Interviewer: The target is the putative sugar phosphate isomerase YwlF, from Eubacteriales.

Its sequence is: MKVAIGADPLGFELKEKVKAHLLAEGYEMLDLGTLAADEPVKYIEVSDRVAVSVQTKESEFGIVFCGTGMGVSIVANKHKGVYCALVESQWAARECRIVNNANMLAMGGRILGEDMANDIADTFLYTKFCENSPQERFDKLSGFLKQVYELEETQFK

The starting minibinder is: SYKGMTPEAAAEELVRGKFTSREVVAVLKEDHGLTMKEAVEIVDPASRENHARVHGPEATDFYDRR

Co-folded model of the target and the binder:
């Protein structure tokens, strides 16, 4: 499993901690910047890089950081086939996977501490769409997800 | 304990028993000394097969991240 990761200056320190954690867990990480505090990459550019890596299937998942996570999540979601969730709790990390099948995760470096961010990243990467759901719930959620895909086709040319 | 099973057999049993992904990964890491990546590589095919068994073969489309 290859994971793309990226941050602007306000997310950089948290990105480095989460990257180190995921590397220790055996993940192949593609770090798309900011790579050094004195060579910053703006949130727009770094989120675009990570979103393209996910969109093209170069990476299976992407994780992006800025100050609040909001800017990087907005930019990621301008990419067809990218479904980025801004997450501030472990519960939301699980739910964005189970319910929405998100393939990108956004976090705020001014919002989250290292322990919570690591828990969020682990939960996001491991949780499966509709895990342990009865047939009725699977039918409902997969049906909603198909409607999101149809909306995407009409909104992105 | 699932130490007496292969990781693959343990994953299949736990997934069919409706344990969450977190619980299955935790068992594989604890009982077999696996990294998270190694555990995920074992659980993913078991989860995919169980999803197809429970919901039908088209259910796996969502695992492939269209």

Every structure and effect on binding here comes from a prediction model, so each is a plausible estimate rather than a measurement.

What happens when the binder takes T35R and H55T together?

Designer: That variant is less likely to bind, by the model. In the starting design, His55 on the binder's third helix hydrogen-bonds to the target's Gln135 and Ser133 backbone, and rests against Gln135 and Phe138. The binder's Thr35, in a loop, only grazes the target's Glu25. The variant cannot be placed reliably on the target, so its new contacts are unknown, and neither swap can take the blame alone.

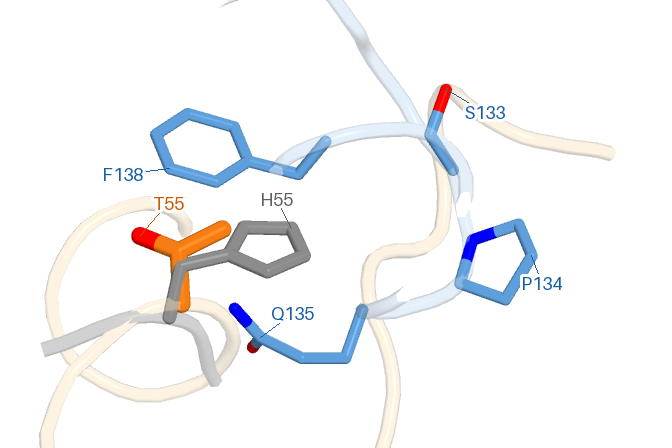
H55T laid onto the earlier design's pose, with the old side chain in gray, the new one in orange, and target residues Ser133, Pro134, Gln135 and Phe138 in blue. In every panel, a dashed line is a polar contact in that particular model; a bond that most other predictions lack is treated as absent in the text.

Interviewer: What about H55N on its own?

Designer: It is predicted to be harmful. Asparagine can donate and accept hydrogen bonds, as histidine can, but it is shorter and has no ring to lay against the target's Phe138. That may be what is missing, although there is no dependable structure of the variant to confirm it.

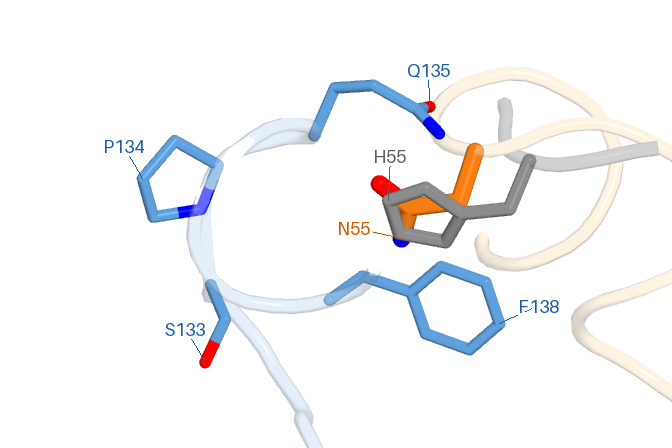
H55N beside the target's Ser133, Pro134, Gln135 and Phe138.

Interviewer: How does V25I with V54S compare with the start?

Designer: The pair is predicted to destabilize the complex. Val25, on the binder's second helix, sits against the target's Tyr126, while Val54 on the third brushes the target's Gln135. One swap adds bulk and the other makes a greasy side chain polar. With the binder's placement now uncertain, I cannot say which matters.

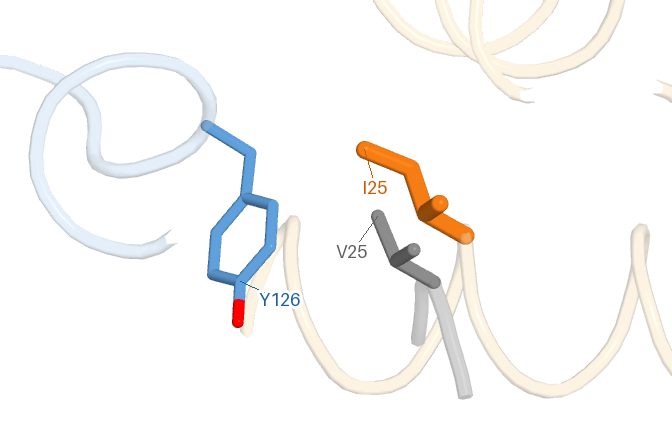
V25I next to the target's Tyr126.

Interviewer: And H55S?

Designer: By the model, binding becomes less likely, and no clear arrangement of the complex emerges. Serine has a hydroxyl, but it is probably too short to reach histidine's hydrogen-bond partners or to cover the target's Phe138.

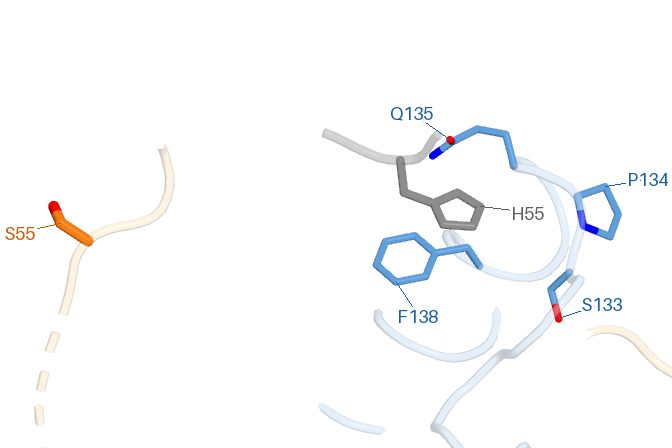
H55S overlaid on the earlier design's pose, with target residues Ser133, Gln135 and Phe138.

Interviewer: What does S47T do?

Designer: It is predicted to be harmless, with no real gain. Ser47, on the binder's third helix, just reaches the target's Lys128, and threonine, with its extra methyl group, makes fuller contact. That evidently adds little, so the starting sequence remains the working design.

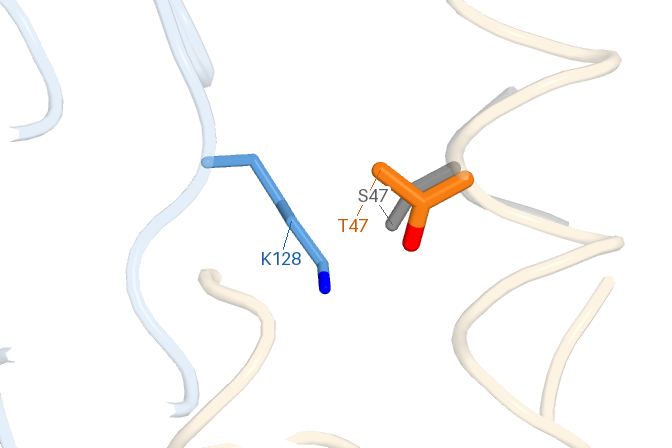
S47T alongside the target's Lys128.

Interviewer: Suppose F19Y is combined with H55S.

Designer: The combination is predicted to be harmful. The binder's Phe19 lies in a loop and hydrogen-bonds to the target's Asn132 through its backbone, which tyrosine could in principle also do. The variant has no trustworthy docked structure, however. H55S is already unfavorable alone, so all this shows is that F19Y does not rescue it.

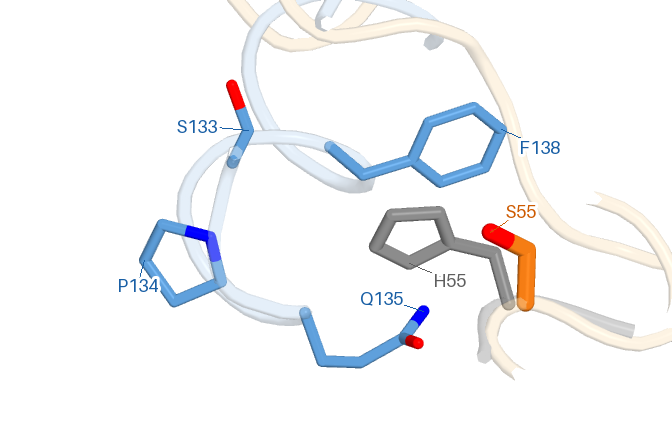
H55S from the paired variant, laid onto the earlier design's pose near the target's Ser133, Gln135 and Phe138.

Interviewer: How does H55V fare?

Designer: Valine there is predicted to destabilize the complex, and the binder's position becomes unclear. Its short, branched side chain can neither form hydrogen bonds nor offer a flat face to the target's Phe138. Being hydrophobic does not seem to be enough.

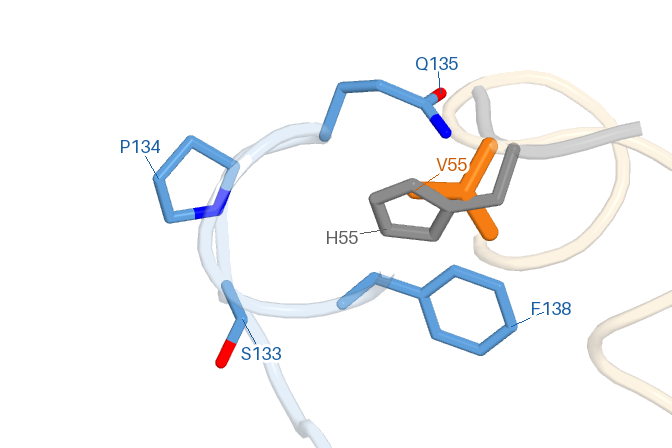
H55V with the target's Ser133, Pro134, Gln135 and Phe138.

Interviewer: And H55I together with R65Q?

Designer: This variant is also less likely to bind, by the model. Besides losing the histidine ring, it removes the charge of Arg65 on the binder's fourth helix, which forms a salt bridge with the target's Glu60 and leans on Glu60 and Phe61. Either loss could matter, and the modelled complex is too uncertain to separate them.

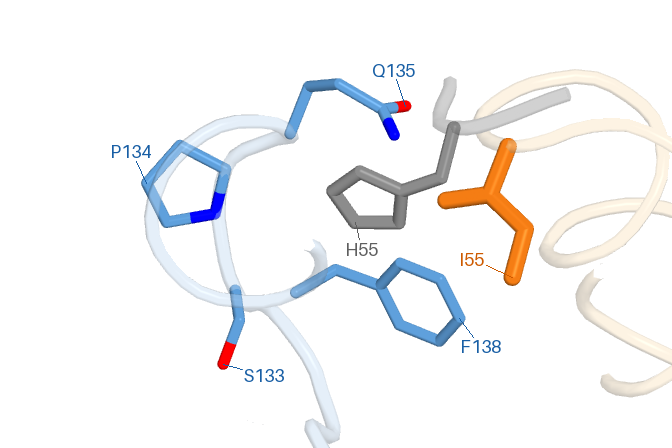
H55I near target residues Ser133, Pro134, Gln135 and Phe138.

Interviewer: What comes of T35L?

Designer: It makes the binder far more likely to bind, by the model. Where threonine only skims the target's Glu25, leucine settles against both Glu25 and Gly26. A larger nonpolar side chain plausibly covers this patch better, since even glutamate has a hydrocarbon stretch to lean on.

Distant contacts shift too. The binder's Arg65 gains hydrogen bonds to the target backbone at Val54 and Ser59 and meets Lys57, while the binder's His51 leaves the target's Cys130. T35L goes into the working design.

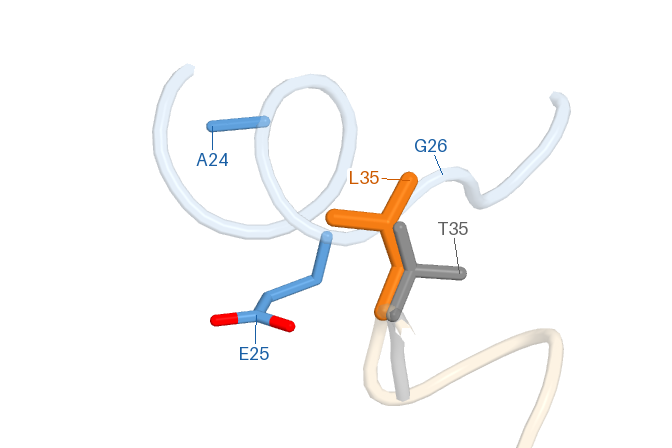
T35L beside the target's Ala24, Glu25 and Gly26.

Interviewer: On that background, what about K37A?

Designer: The swap is predicted to be helpful. Position 37, near the start of the binder's third helix, keeps its main-chain hydrogen bond to the backbone of the target's Glu25 and its contact with Gly26 and Tyr27. The long lysine therefore seems dispensable, and alanine's preference for helices may help.

Elsewhere, the binder's Glu41 meets the target's Met1, and the binder's Arg65 hydrogen-bonds to the target's Tyr83 and rests on Tyr149. The target's Glu25 loses a salt bridge with the binder's Lys29 and a hydrogen bond from the binder's Met36 backbone. The working design now carries T35L and K37A.

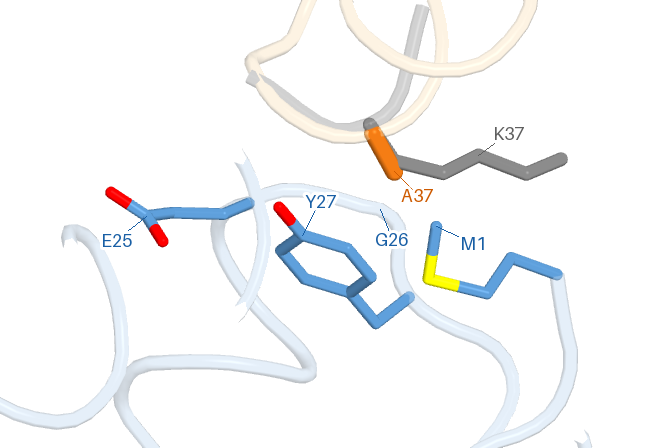
K37A among target residues Met1, Glu25, Gly26 and Tyr27.

Interviewer: What is the effect of M36V?

Designer: Binding is about as likely as before, by the model. The binder's Met36 stretches across the target's Glu25, Tyr27, Asp122 and Tyr126. Valine keeps the backbone-to-backbone bond with Glu25 and still touches Glu25 and Tyr27, but falls short of the others. The binder's Leu35 picks up contact with the target's Gly26, while its Phe19 loses the bond to the target's Asn132. Methionine's full reach appears optional, but the swap is not kept.

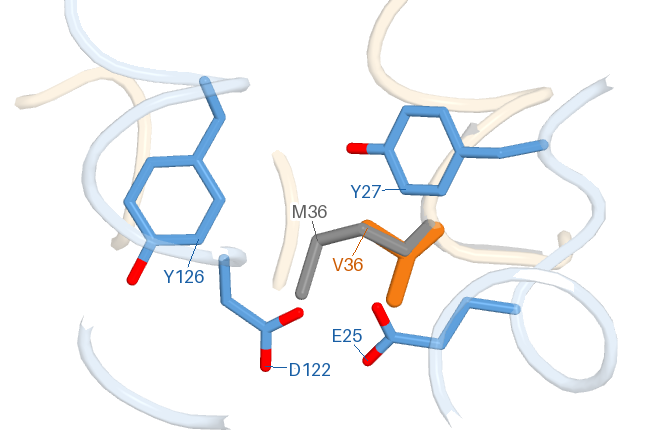
M36V with the target's Glu25, Tyr27, Asp122 and Tyr126.

Interviewer: How about F19Y with V25F?

Designer: Together they are predicted to destabilize the complex severely. In the working design, the binder's Phe19 backbone bonds to the target's Asn132, and the binder's Val25 lightly touches the target's Tyr126. The variant has no reliable placement. A phenyl ring at 25 might crowd Tyr126 or disturb the binder's own fold, but neither swap is seen alone.

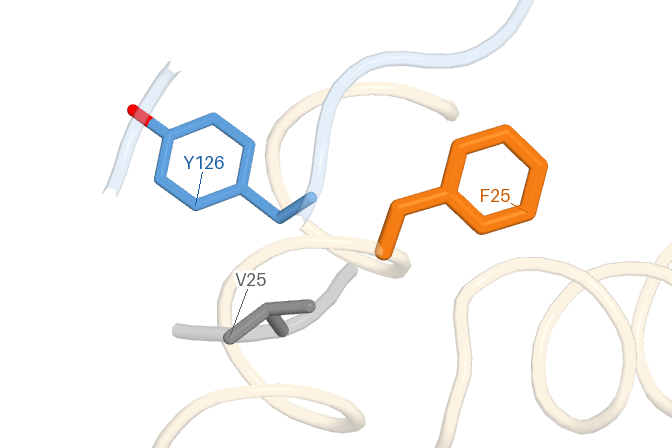
V25F superimposed on the earlier design's pose, next to the target's Tyr126.

Interviewer: And Y63A?

Designer: That one is predicted to be harmful. Tyr63, on the binder's fourth helix, lies against the target's Lys128, whereas alanine makes no lasting contact with the target. The binder's Leu35 gains contact with the target's Gly26, without making up the difference. The ring may matter for filling space near the lysine or for supporting its own helix.

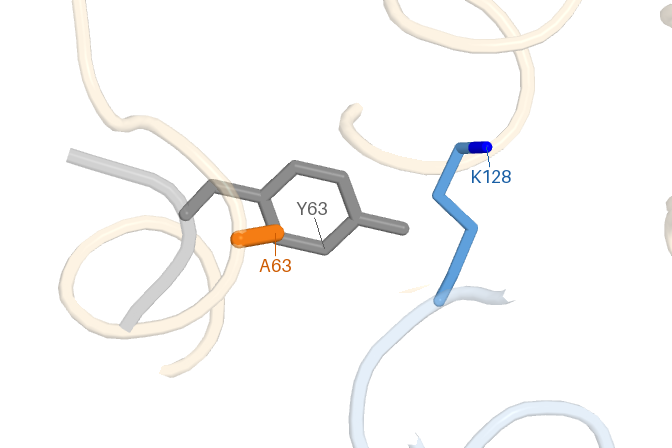
Y63A near the target's Lys128.

Interviewer: What do M36R and A59L do together?

Designer: They leave the binder far less likely to bind, by the model. Its Arg36 forms salt bridges with the target's Glu25 and Asp122, but gives up methionine's contact with Tyr27 and Tyr126. On the fourth helix, Leu59 touches the target's Phe138 as alanine does, yet the binder's Phe62 loses that ring, perhaps because leucine crowds it out.

The binder's Arg65 also loses its links to the target's Tyr83 and Glu152, while its Lys29 and Leu35 gain contact with the target's Glu25 and Gly26, respectively. I cannot divide the blame, but added salt bridges clearly do not guarantee a better prediction.

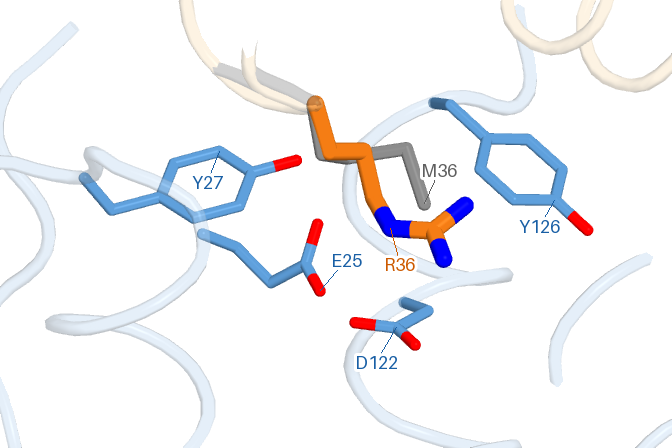
M36R amid target residues Glu25, Tyr27, Asp122 and Tyr126.

Interviewer: What happens with R22M?

Designer: It is predicted to destabilize the complex. At this position on the binder's second helix, arginine and methionine both rest against the target's Tyr126, so the contacts do not explain the result.

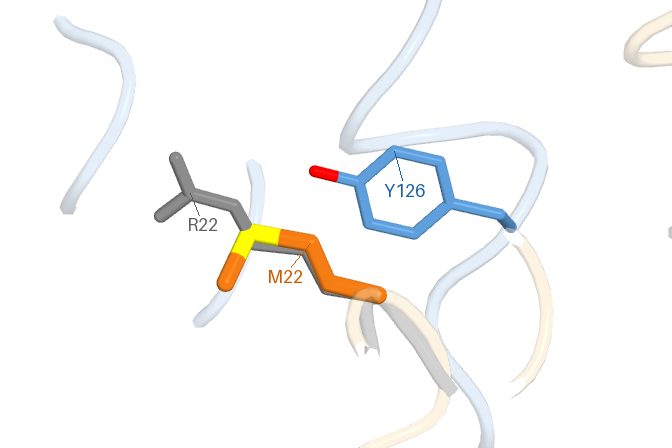
R22M beside the target's Tyr126.

Interviewer: How does M36F with Y63F turn out?

Designer: The pair is predicted to be harmful. The binder's Phe36 keeps methionine's backbone bond and all its neighbors, while Phe63 retains only a glancing contact with the target's Lys128. The binder's Leu35 comes away from the target's Glu25, and its Phe19 loses the bond to the target's Asn132. A rigid ring at 36 may fit less comfortably than a flexible chain, but this variant does not isolate it.

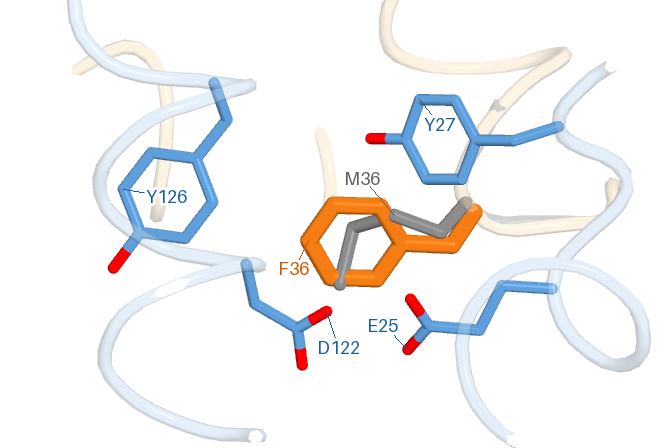
M36F with target residues Glu25, Tyr27, Asp122 and Tyr126.

Interviewer: What about H55F?

Designer: It is predicted to be harmless, though no better, so histidine stays. Phenylalanine loses the hydrogen bonds to the target's Ser133 and Gln135 but still lies against Gln135 and Phe138. Since asparagine, serine and valine each fare worse than histidine, I infer that the flat ring matters more than the hydrogen bonds. Those swaps are on the starting design, however, and the working design may simply be more forgiving.

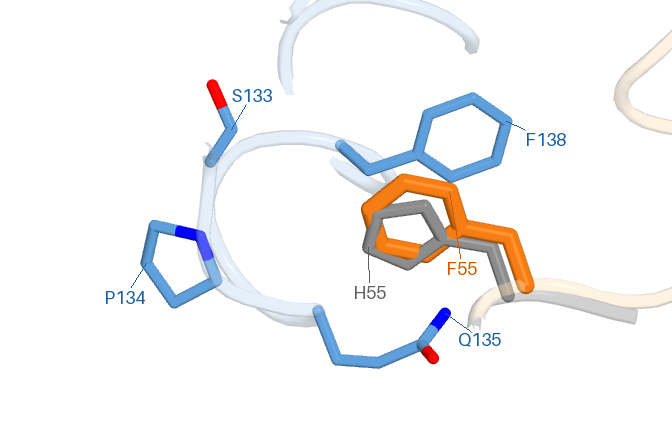
H55F alongside the target's Ser133, Pro134, Gln135 and Phe138.

Interviewer: And M36Q?

Designer: By the model, the likelihood of binding is essentially unchanged. Glutamine resembles methionine in length and flexibility, keeps its contacts, and adds hydrogen bonds to the target's Tyr27 and Asp122. The binder's Leu35 also meets the target's Gly26. The new bonds may only repay the cost of taking an amide out of water. The working design keeps Met36.

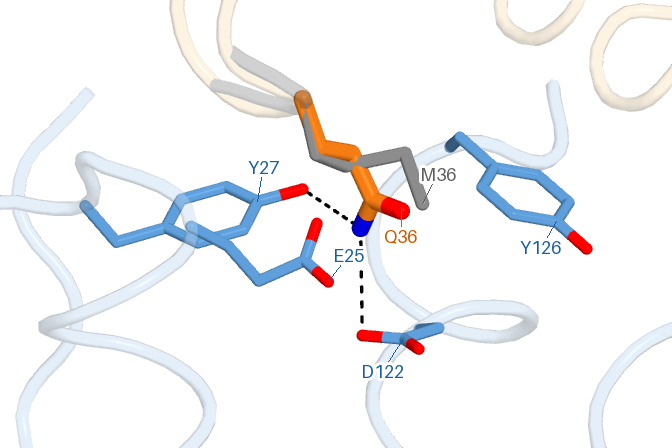
M36Q near the target's Glu25, Tyr27, Asp122 and Tyr126.

Interviewer: What does D61E with Y63F give?

Designer: That pair is predicted to stabilize the complex, and both swaps join the working design. On the binder's fourth helix, Asp61 has no consistent target contact, while the longer glutamate just reaches the target's Lys146. Phe63 touches the target's Lys128 more lightly than tyrosine does.

The clearer gains lie elsewhere. The binder's Ser47 settles against that same Lys128, and the backbones of its Asp64 and Arg65 hydrogen-bond to the target's Lys57 and Asn103, respectively. The helix may be seated a little differently, but neither swap can be credited alone.

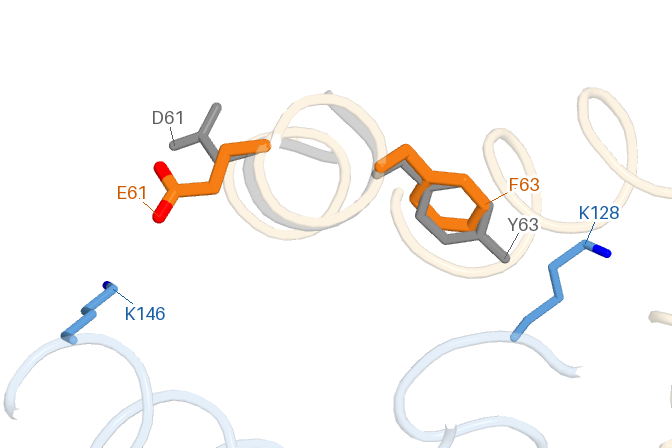
Y63F and D61E with the target's Lys128 and Lys146.

Interviewer: Which design comes out best overall?

Designer: The one carrying T35L, K37A, D61E and Y63F. By the model, it is far more likely to bind than the start, and its interface is predicted with confidence.

Its sequence is: SYKGMTPEAAAEELVRGKFTSREVVAVLKEDHGLLMAEAVEIVDPASRENHARVHGPEATEFFDRR

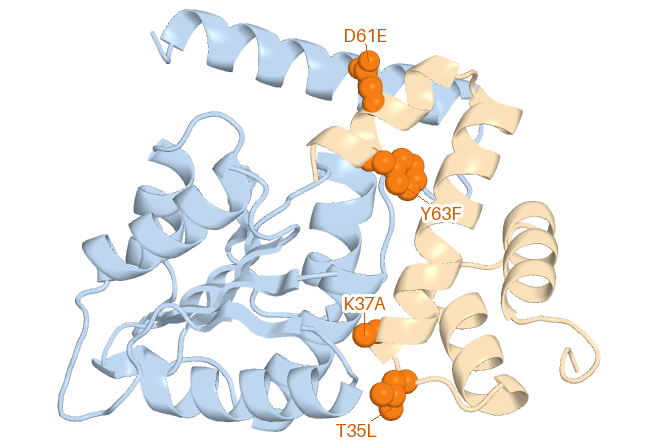
The whole final complex, with the target in pale blue, the binder in pale orange and the side chains that differ from the start as orange spheres.

Interviewer: So what does this target want from a binder?

Designer: The predictions favor a close fit along the target's Glu25, Gly26 and Tyr27, held by backbone hydrogen bonds from binder positions 36 and 37. Leucine at 35 gives the largest predicted gain, and alanine does better than lysine at 37. Position 36 accepts methionine, valine or glutamine about equally.

Around the target's Phe138, they favor a ring at binder position 55, either histidine or phenylalanine, with Ala59 and Phe62 alongside in the best design. That design also covers the target's Tyr126 with its own Ser21, Arg22, Met36 and Val40. Its Asp44, Arg65 and Arg66 pair with the target's opposite charges at Lys128, Glu152 and Glu60, though none of these pairings is tested alone. Glutamate at binder position 61 and phenylalanine at 63 are favored as a pair.

On the binder, the predictions argue against smaller, ringless side chains at 55, alanine at 63 and methionine at 22. More bulk at 25 or 59, and arginine or phenylalanine at 36, also look risky, although that evidence comes only from paired swaps.